# Fitting a nanobody to a VbhA antitoxin domain

A tryptophan on one of the target's helices was the most distinctive residue of this site, with a phenylalanine and an alanine just along from it. The target was an antitoxin VbhA domain-containing protein from Pseudomonadota, and the binder was a 122-residue nanobody.

Target sequence: MIDAATEARRRKNWQFACNSSALSGFETPPEMHAIVERYFKDEISLTETIEALRKFNSQRYLSINAE

Starting nanobody: QVQLQESGGGLVQPGGSLRLSCAASGFTSGLDFEYWVRQAPEKGLEWVSTIIDAIGMIYYKDSVKGRFTVSRDNAKNTLYLQMNSLKPEDAAQYYCARISLSELDDPPRYYRGQGTQVTVSS

Modelled complex:
């Protein structure tokens, strides 16, 4: 059971990790953002979110192991 | 009792190599964002790398791509930064940092180590 306060908290915490100060130059790609939005809204669990992000990243799109 | 402890800094010649370690204890917590950052004298913190091991994602600052490589030893809970072809501009205090996202934590847990010094002598 999810409410607006929990969605806002999940979004804030994700943004903190991505954009917090000058610690990271990482910006969430649009495709990843679509997946995490489903987590924010409790449409998928955190575990399902990690699995979906891992699958997306294993495609060459986000991986940096190819040159 | 979660701690981050950097080690492996030292004095090297230009073109040399160093491997930094970041030992962590109690690091499993859903989705962790791990970072290498550095700070040279009279400069602010500069981002070096972001690692999200749970989803297999690693990003590097452009100026270190091809010279620096991140790896993990999960059995030792240790993150490594292999630095090759070191330049004078790489000299800095190097820190590892971690932001843990967990449904149980609000706000997220933030951790940073004490740092380890890398000096590149000309």
């Amino acid at each position: 059971m999810i409410d607006a306060a929990t969605e806002a908290r999940r979004r804030k915490n994700w943004q903190f990790a991505c954009n917090s100060s000058a610690l990271s130059g990482f910006e969430t790609p649009p495709e990843m953002h679509a997946i995490v939005e489903r987590y924010f809204k409790d449409e998928i669990s955190l575990t399902e979110t990690i699995e979906a992000l891992r699958k997306f990243n294993s495609q060459r799109y986000l991986s940096i192991n190819a040159e | 009792q979660v701690q981050l402890q950097e080690s492996g800094g030292g004095l090297v010649q230009p073109g040399g190599s160093l491997r930094l370690s970041c030992a962590a204890s109690g690091f499993t917590s859903g989705l962790d964002f791990e970072y290498w950052v550095r700070q040279a004298p009279e400069k602010g913190l500069e981002w070096v790398s972001t690692i999200i091991d749970a989803i297999g994602m690693i990003y590097y600052k452009d100026s270190v791509k091809g010279r620096f490589t991140v790896s993990r030893d999960n059995a030792k809970n240790t993150l490594y930064l292999q630095m090759n072809s070191l330049k004078p501009e790489d000299a800095a205090q190097y820190y590892c940092a971690r932001i843990s996202l967990s449904e149980l934590d609000d706000p997220p847990r933030y951790y940073r180590g004490q740092g380890t010094q890398v000096t590149v002598s000309s």

That tryptophan, the target's Trp14, initially lay against binder residues Leu31, Phe33 and Leu101. Numbering runs sequentially along each chain, with no antibody scheme applied. All structures and binding effects here came from computation, not measurement.

## Step 1: Y110M

Tyr110, in the binder's CDR3, rested against the target's Leu23. The predicted affinity of Y110M came out about even with the start, so the change was not kept. Methionine found no lasting contact, suggesting that the tyrosine's packing contributed little.

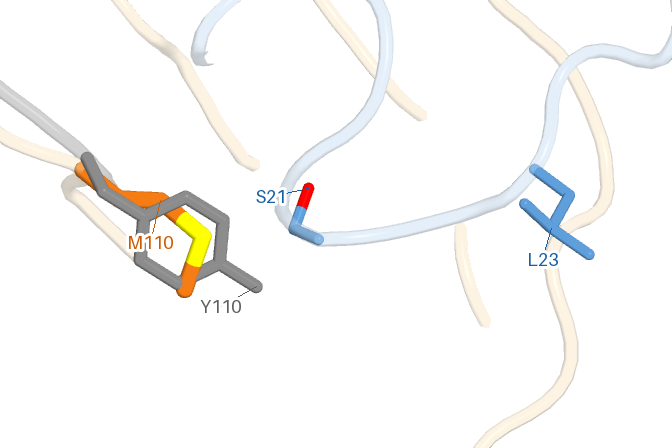
Y110M near target Ser21 and Leu23, with the old side chain gray, the new one orange and target residues blue. Throughout, dashed lines are the polar contacts of just the one model drawn; some don't hold up in repeat predictions, and the text doesn't count them.

## Step 2: F33D and Y35W

In CDR1, Phe33 packed against the target's Trp14, Ala17 and Cys18, while Tyr35 touched target Leu23 and hydrogen-bonded to the Ala17 backbone. The computed call on the pair was far worse, with no reliable binding geometry. Burying a charge and crowding the neighboring space were both plausible causes, but they could not be separated.

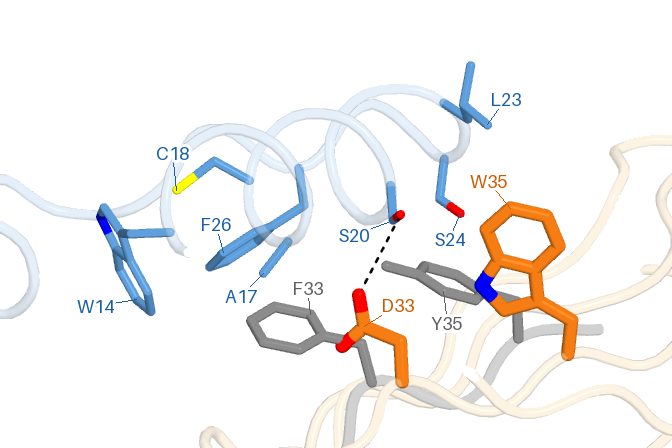
F33D and Y35W among target residues including Trp14, Ala17, Cys18 and Leu23.

## Step 3: P108H

CDR3's Pro108 sat against the target's Asn13 and Phe16. Given P108H, the variant was expected to roughly equal the starting design in binding. Histidine kept the Phe16 contact and hydrogen-bonded to Asn13, a bond that may only have repaid the cost of displacing water.

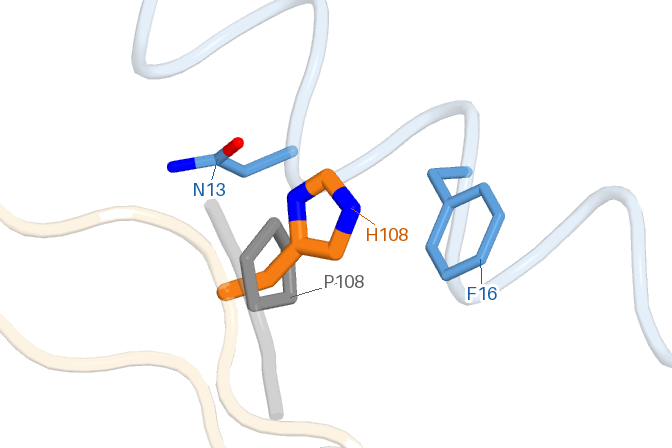
P108H beside target Asn13 and Phe16.

## Step 4: D106E

This change lengthened CDR3's Asp106, which leaned on the target's Arg9. As modeled, it appeared to leave binding unaffected. Glu106 made a backbone hydrogen bond to target Asn13. The binder's Glu103 also gained bonds to the target backbone at Leu46 and Thr47, and its Asp105 to target Tyr39. Extra hydrogen bonds did not add up to a better prediction.

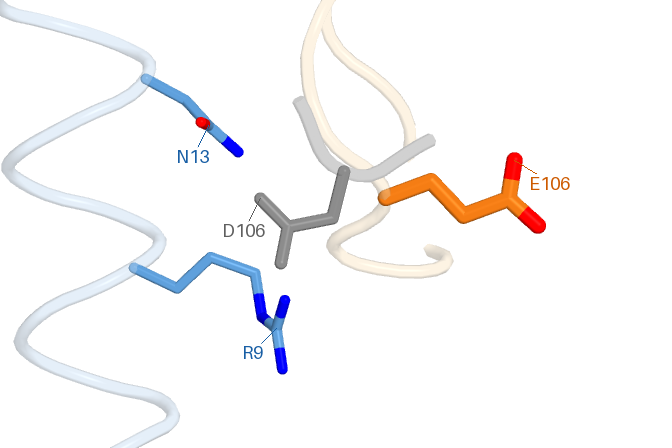
D106E with target Arg9 and Asn13.

## Step 5: F33L

Leucine replaced the binder's Phe33, the ring lying against target Trp14, Ala17 and Cys18. Predicted affinity went down, and the complex could not be placed with confidence. Leucine is also hydrophobic, so the ring's size or flat shape probably mattered.

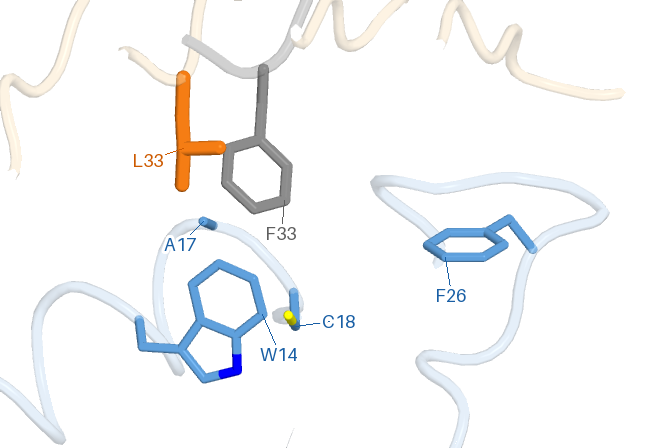
F33L facing target Trp14, Ala17, Cys18 and Phe26.

## Step 6: F33S

The same binder phenylalanine, next to target Trp14, became a small polar serine. Set against the start, the variant came out behind in predicted affinity. No dependable structure emerged, but serine would presumably have left most of the ring's space empty.

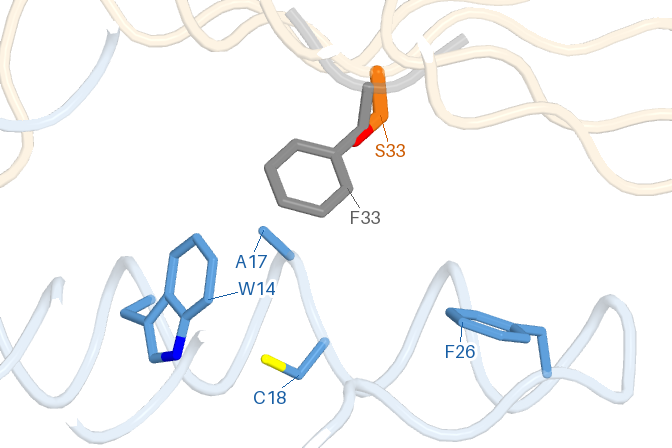
F33S near target Trp14, Ala17, Cys18 and Phe26.

## Step 7: I99G

Ile99 in CDR3 covered the target's Phe16 and Ala17, and I99G removed its side chain. The modeled verdict was weaker binding, with the bound arrangement uncertain. Lost hydrophobic packing and a floppier loop could both have contributed.

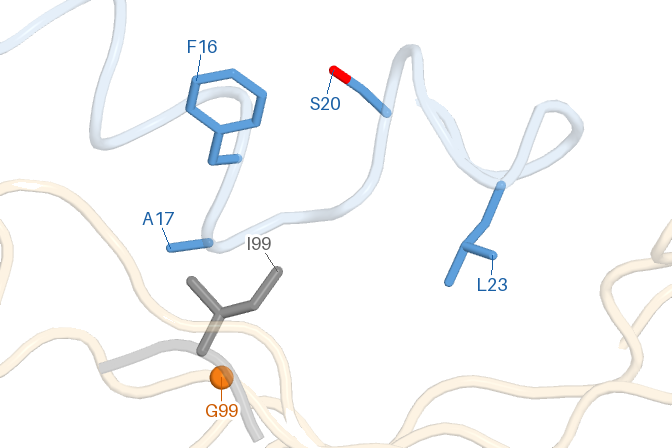
I99G opposite target Phe16, Ala17, Ser20 and Leu23.

## Step 8: F33N

Asparagine took the place of binder Phe33 against target Trp14, Ala17 and Cys18. This variant was expected to fall far short of the starting design in binding, and it gave no trustworthy contacts. An amide likely suited this nonpolar patch poorly, though why it fared worse than serine was unclear.

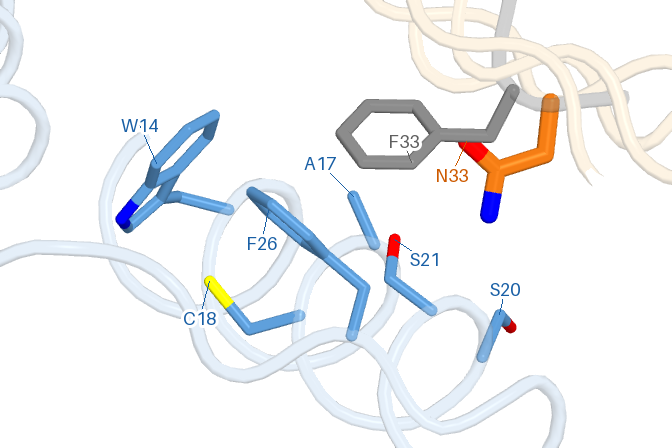
F33N with nearby target residues including Trp14, Ala17 and Cys18.

## Step 9: Y110W

Here the binder's Tyr110, which touched target Leu23, grew into tryptophan. In the model this appeared to impair binding, and no convincing complex formed. Since methionine had been tolerated, the bulky double ring was a likelier problem than the loss of tyrosine.

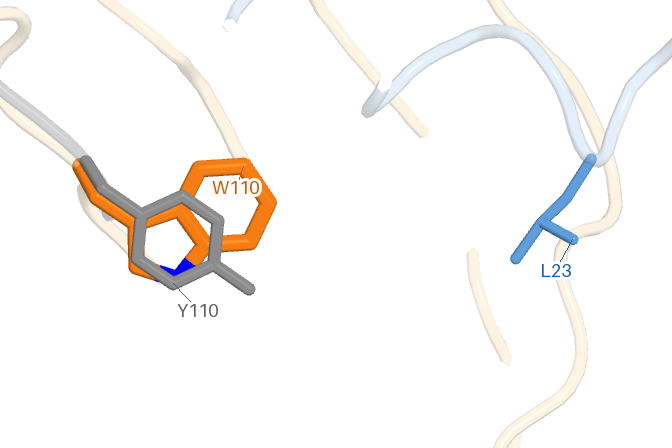
Y110W beside target Leu23.

## Step 10: L101I and E103P

In CDR3, Leu101 contacted target Asn13, Trp14 and Ala17, while Glu103 formed a salt bridge with target Arg10 and touched Tyr39. With both changed, predicted affinity stayed flat.

The nanobody shifted, leaving Ile101 on target Trp14 and Ala17 and Pro103 on target Leu46. Binder Tyr35 gained target Ser21, and binder Ile55 lost target Ile50. The salt bridge seemed either dispensable or offset by the new packing.

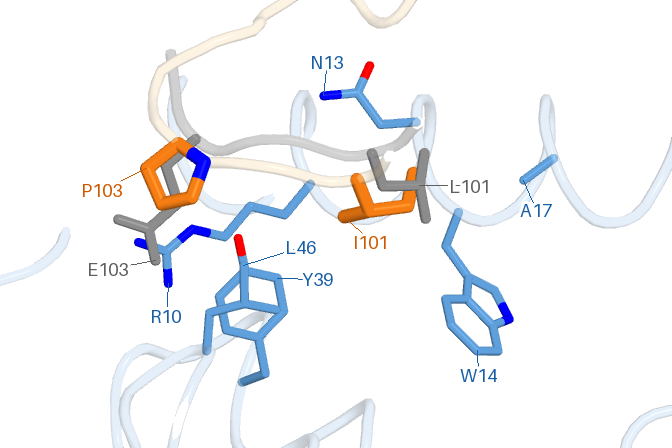
L101I and E103P among target Arg10, Asn13, Trp14, Ala17, Tyr39 and Leu46.

## Step 11: P108F

Phenylalanine replaced binder Pro108 beside target Asn13 and Phe16. Its computed affinity came out level with the start. The new ring touched only Phe16, and the binder moved so that its framework Trp47 met target Ser21. Extra bulk apparently bought nothing here.

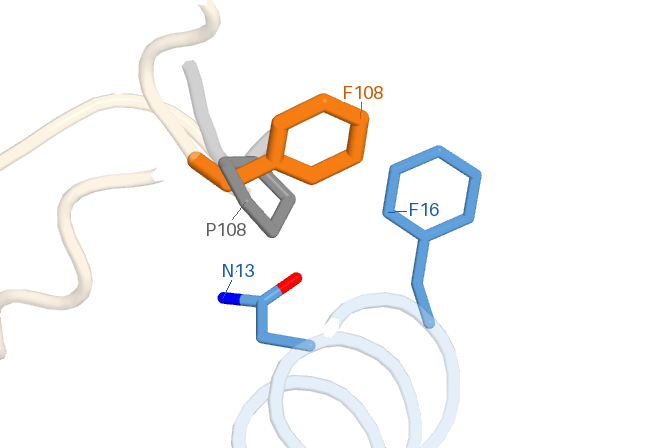
P108F next to target Asn13 and Phe16.

## Step 12: A54Y and Y59V

In CDR2, Ala54 made a backbone hydrogen bond to target Arg54, and Tyr59 lay against target Phe26. The prediction for the pair was worse binding, without a well-defined complex. Either crowding at position 54 or lost aromatic packing at 59 might have been responsible.

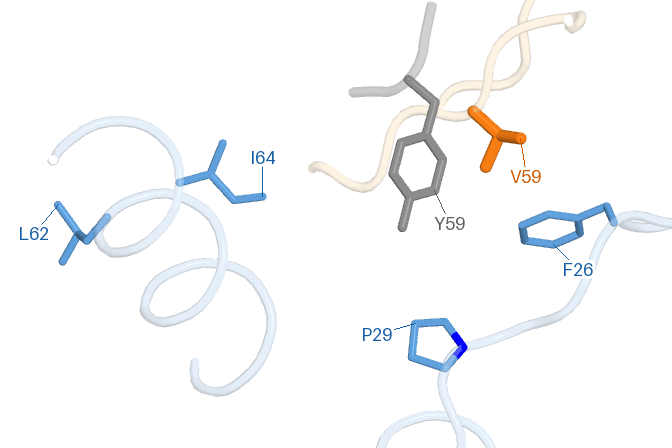
Y59V with target Phe26, Pro29, Leu62 and Ile64.

## Step 13: I99W

Binder Ile99, over target Phe16 and Ala17, became tryptophan. The variant was expected to bind less well than the start, and its placement was unresolved. With glycine also unfavorable, this position seemed to need a medium-sized side chain.

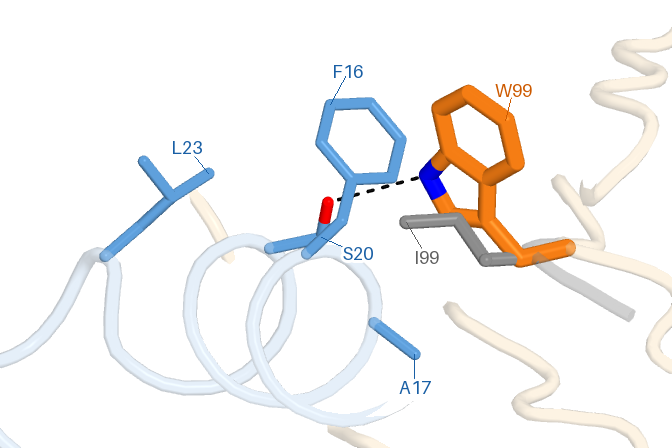
I99W near target Phe16, Ala17, Ser20 and Leu23.

## Step 14: F33L and I99L

Leucines replaced binder Phe33 and Ile99, which together covered target Trp14, Phe16, Ala17 and Cys18. The modeled pair appeared to weaken binding and left no reliable interface to inspect. F33L had been unfavorable alone, so this said little about I99L.

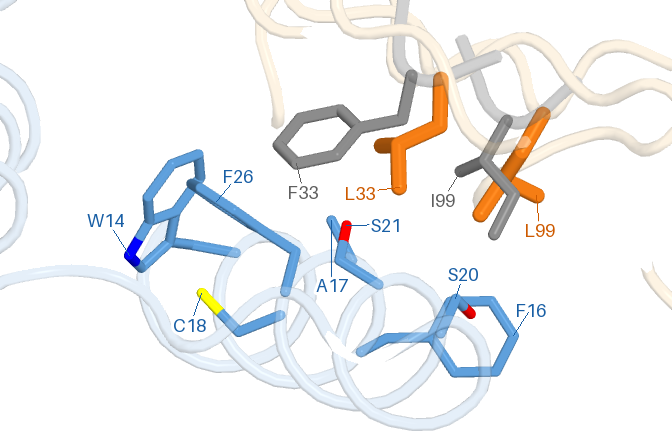
F33L and I99L along target residues including Trp14, Phe16, Ala17 and Cys18.

## Step 15: G30L

CDR1's Gly30, which only grazed target Leu46, became leucine. Predicted affinity held steady, so the starting sequence remained the best design so far. Leucine merely brushed target Leu46, Thr47 and Ile50, probably burying too little surface to matter.

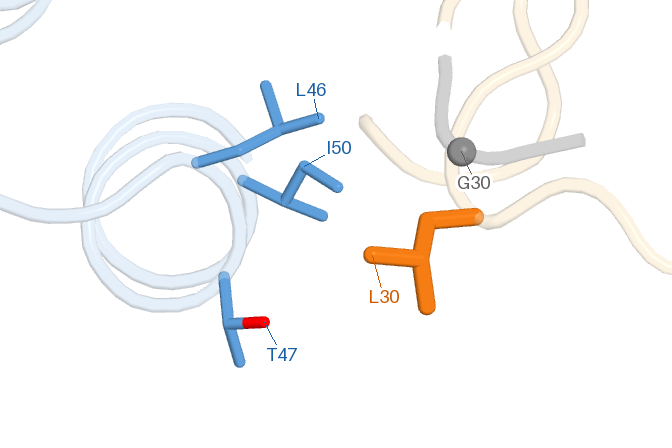
G30L near target Leu46, Thr47 and Ile50.

## Step 16: P108A

Alanine replaced binder Pro108 against target Asn13 and Phe16. Its predicted affinity came out ahead, and the change was carried forward.

Ala108 packed against Asn13 and made a backbone hydrogen bond to it. As the nanobody resettled, its Tyr35 met target Ser20, its Glu103 bonded to target Thr47, and its Pro107 reached target Arg9. Binder Phe33 lost target Cys18, and binder Trp47 lost target Leu23. Replacing proline frees a backbone NH, but histidine and phenylalanine had done that too. Alanine's small size probably let the backbone approach the helix.

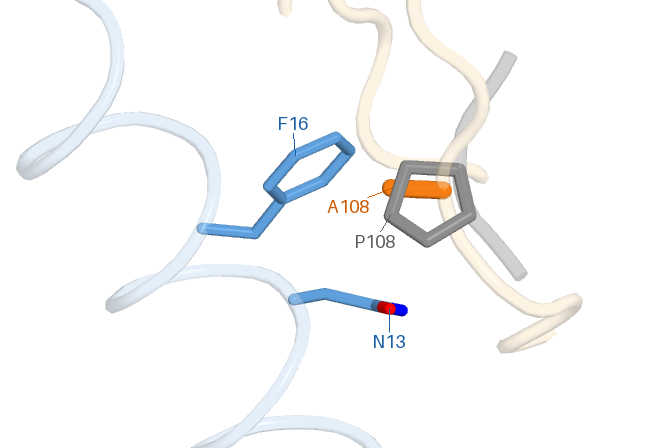
P108A against target Asn13 and Phe16.

## Step 17: D53A and I55V

Both CDR2 changes were made on the P108A design. Asp53 had no stable target contact, while Ile55 packed against target Ile50 and Leu53 and made a backbone hydrogen bond to Asn57. The computed call was far worse, and the pair was dropped.

Ala53 still had no steady partner, and Val55 kept its contacts and added target Arg54. Binder Phe33 regained target Cys18, while CDR3's new links to target Thr47 and Arg9 disappeared. These modest differences did not explain so large a drop.

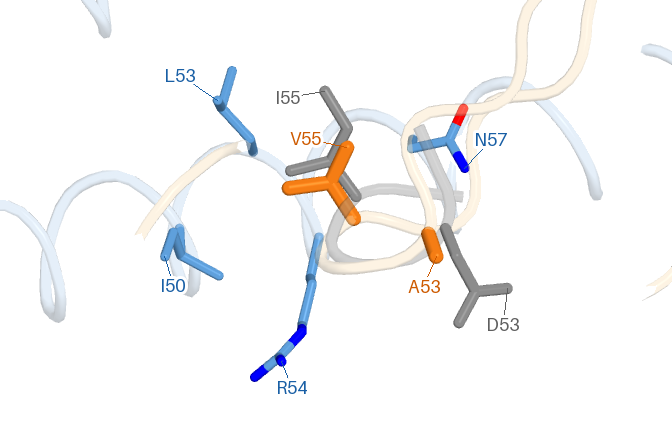
I55V and D53A with target Ile50, Leu53, Arg54 and Asn57.

## Step 18: G56L and L101I

In the P108A design, CDR2's Gly56 scarcely reached target Asn57, and CDR3's Leu101 lay on target Asn13 and Trp14. Given G56L and L101I, the variant was expected to far surpass the best design so far in binding, and both were kept.

Leu56 packed against target Arg54 and Ser58. Ile101 retained Asn13 and Trp14 and added target Leu46, while binder Trp47 gained target Phe26. Broader packing was the likely benefit, since even arginine offers a nonpolar stalk to lean on. Neither change was tried alone, so the credit belonged to the pair.

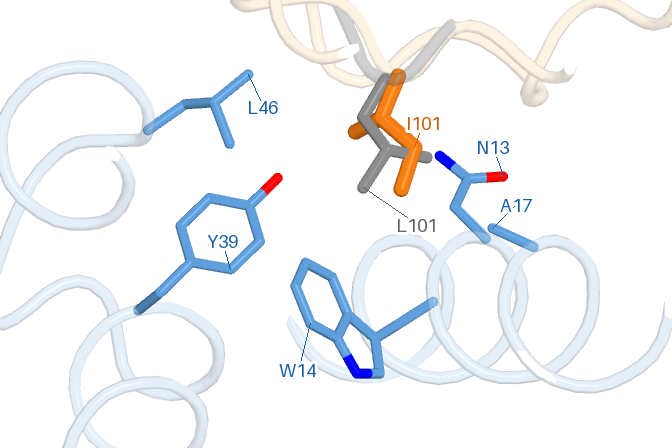
L101I among target Asn13, Trp14, Ala17, Tyr39 and Leu46.

## The design with G56L, L101I and P108A

The best design overall carried these three changes. It was predicted to bind far better than the start, with a confidently modeled interface.

Final sequence: QVQLQESGGGLVQPGGSLRLSCAASGFTSGLDFEYWVRQAPEKGLEWVSTIIDAILMIYYKDSVKGRFTVSRDNAKNTLYLQMNSLKPEDAAQYYCARISISELDDPARYYRGQGTQVTVSS

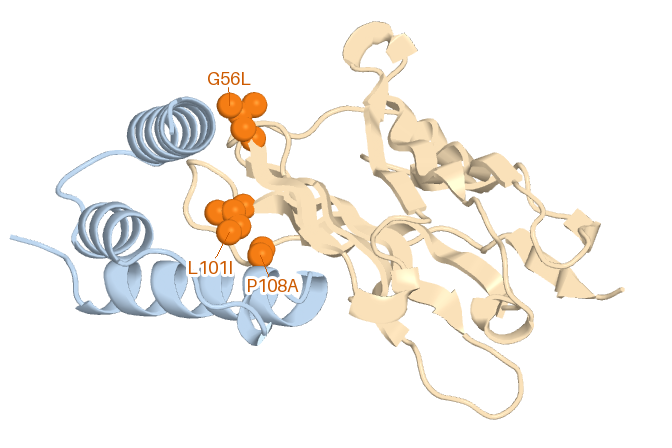
The whole final complex, with the target pale blue, the binder pale orange and the changed side chains as orange spheres.

## What this target wanted from a binder

The predictions favored closely fitted hydrophobic side chains over the target's Trp14, Phe16 and Ala17: phenylalanine at binder position 33 and a medium-sized residue, isoleucine, at 99. At 108 they favored a small alanine whose backbone could bond to target Asn13. They also favored Leu56 and Ile101 together, extending the binder's packing to target Arg54, Ser58 and Leu46. In the final model, binder Trp47, Thr50 and Tyr59 added hydrogen bonds around target Ser21.

The predictions argued against smaller or polar residues at binder position 33, either size extreme at 99, and tryptophan at 110. Changes at 35, 53, 54, 55 and 59 lost only in pairs, so those positions called for caution without individual blame. Extra hydrogen bonds or glancing contacts were not in themselves enough to improve predicted binding.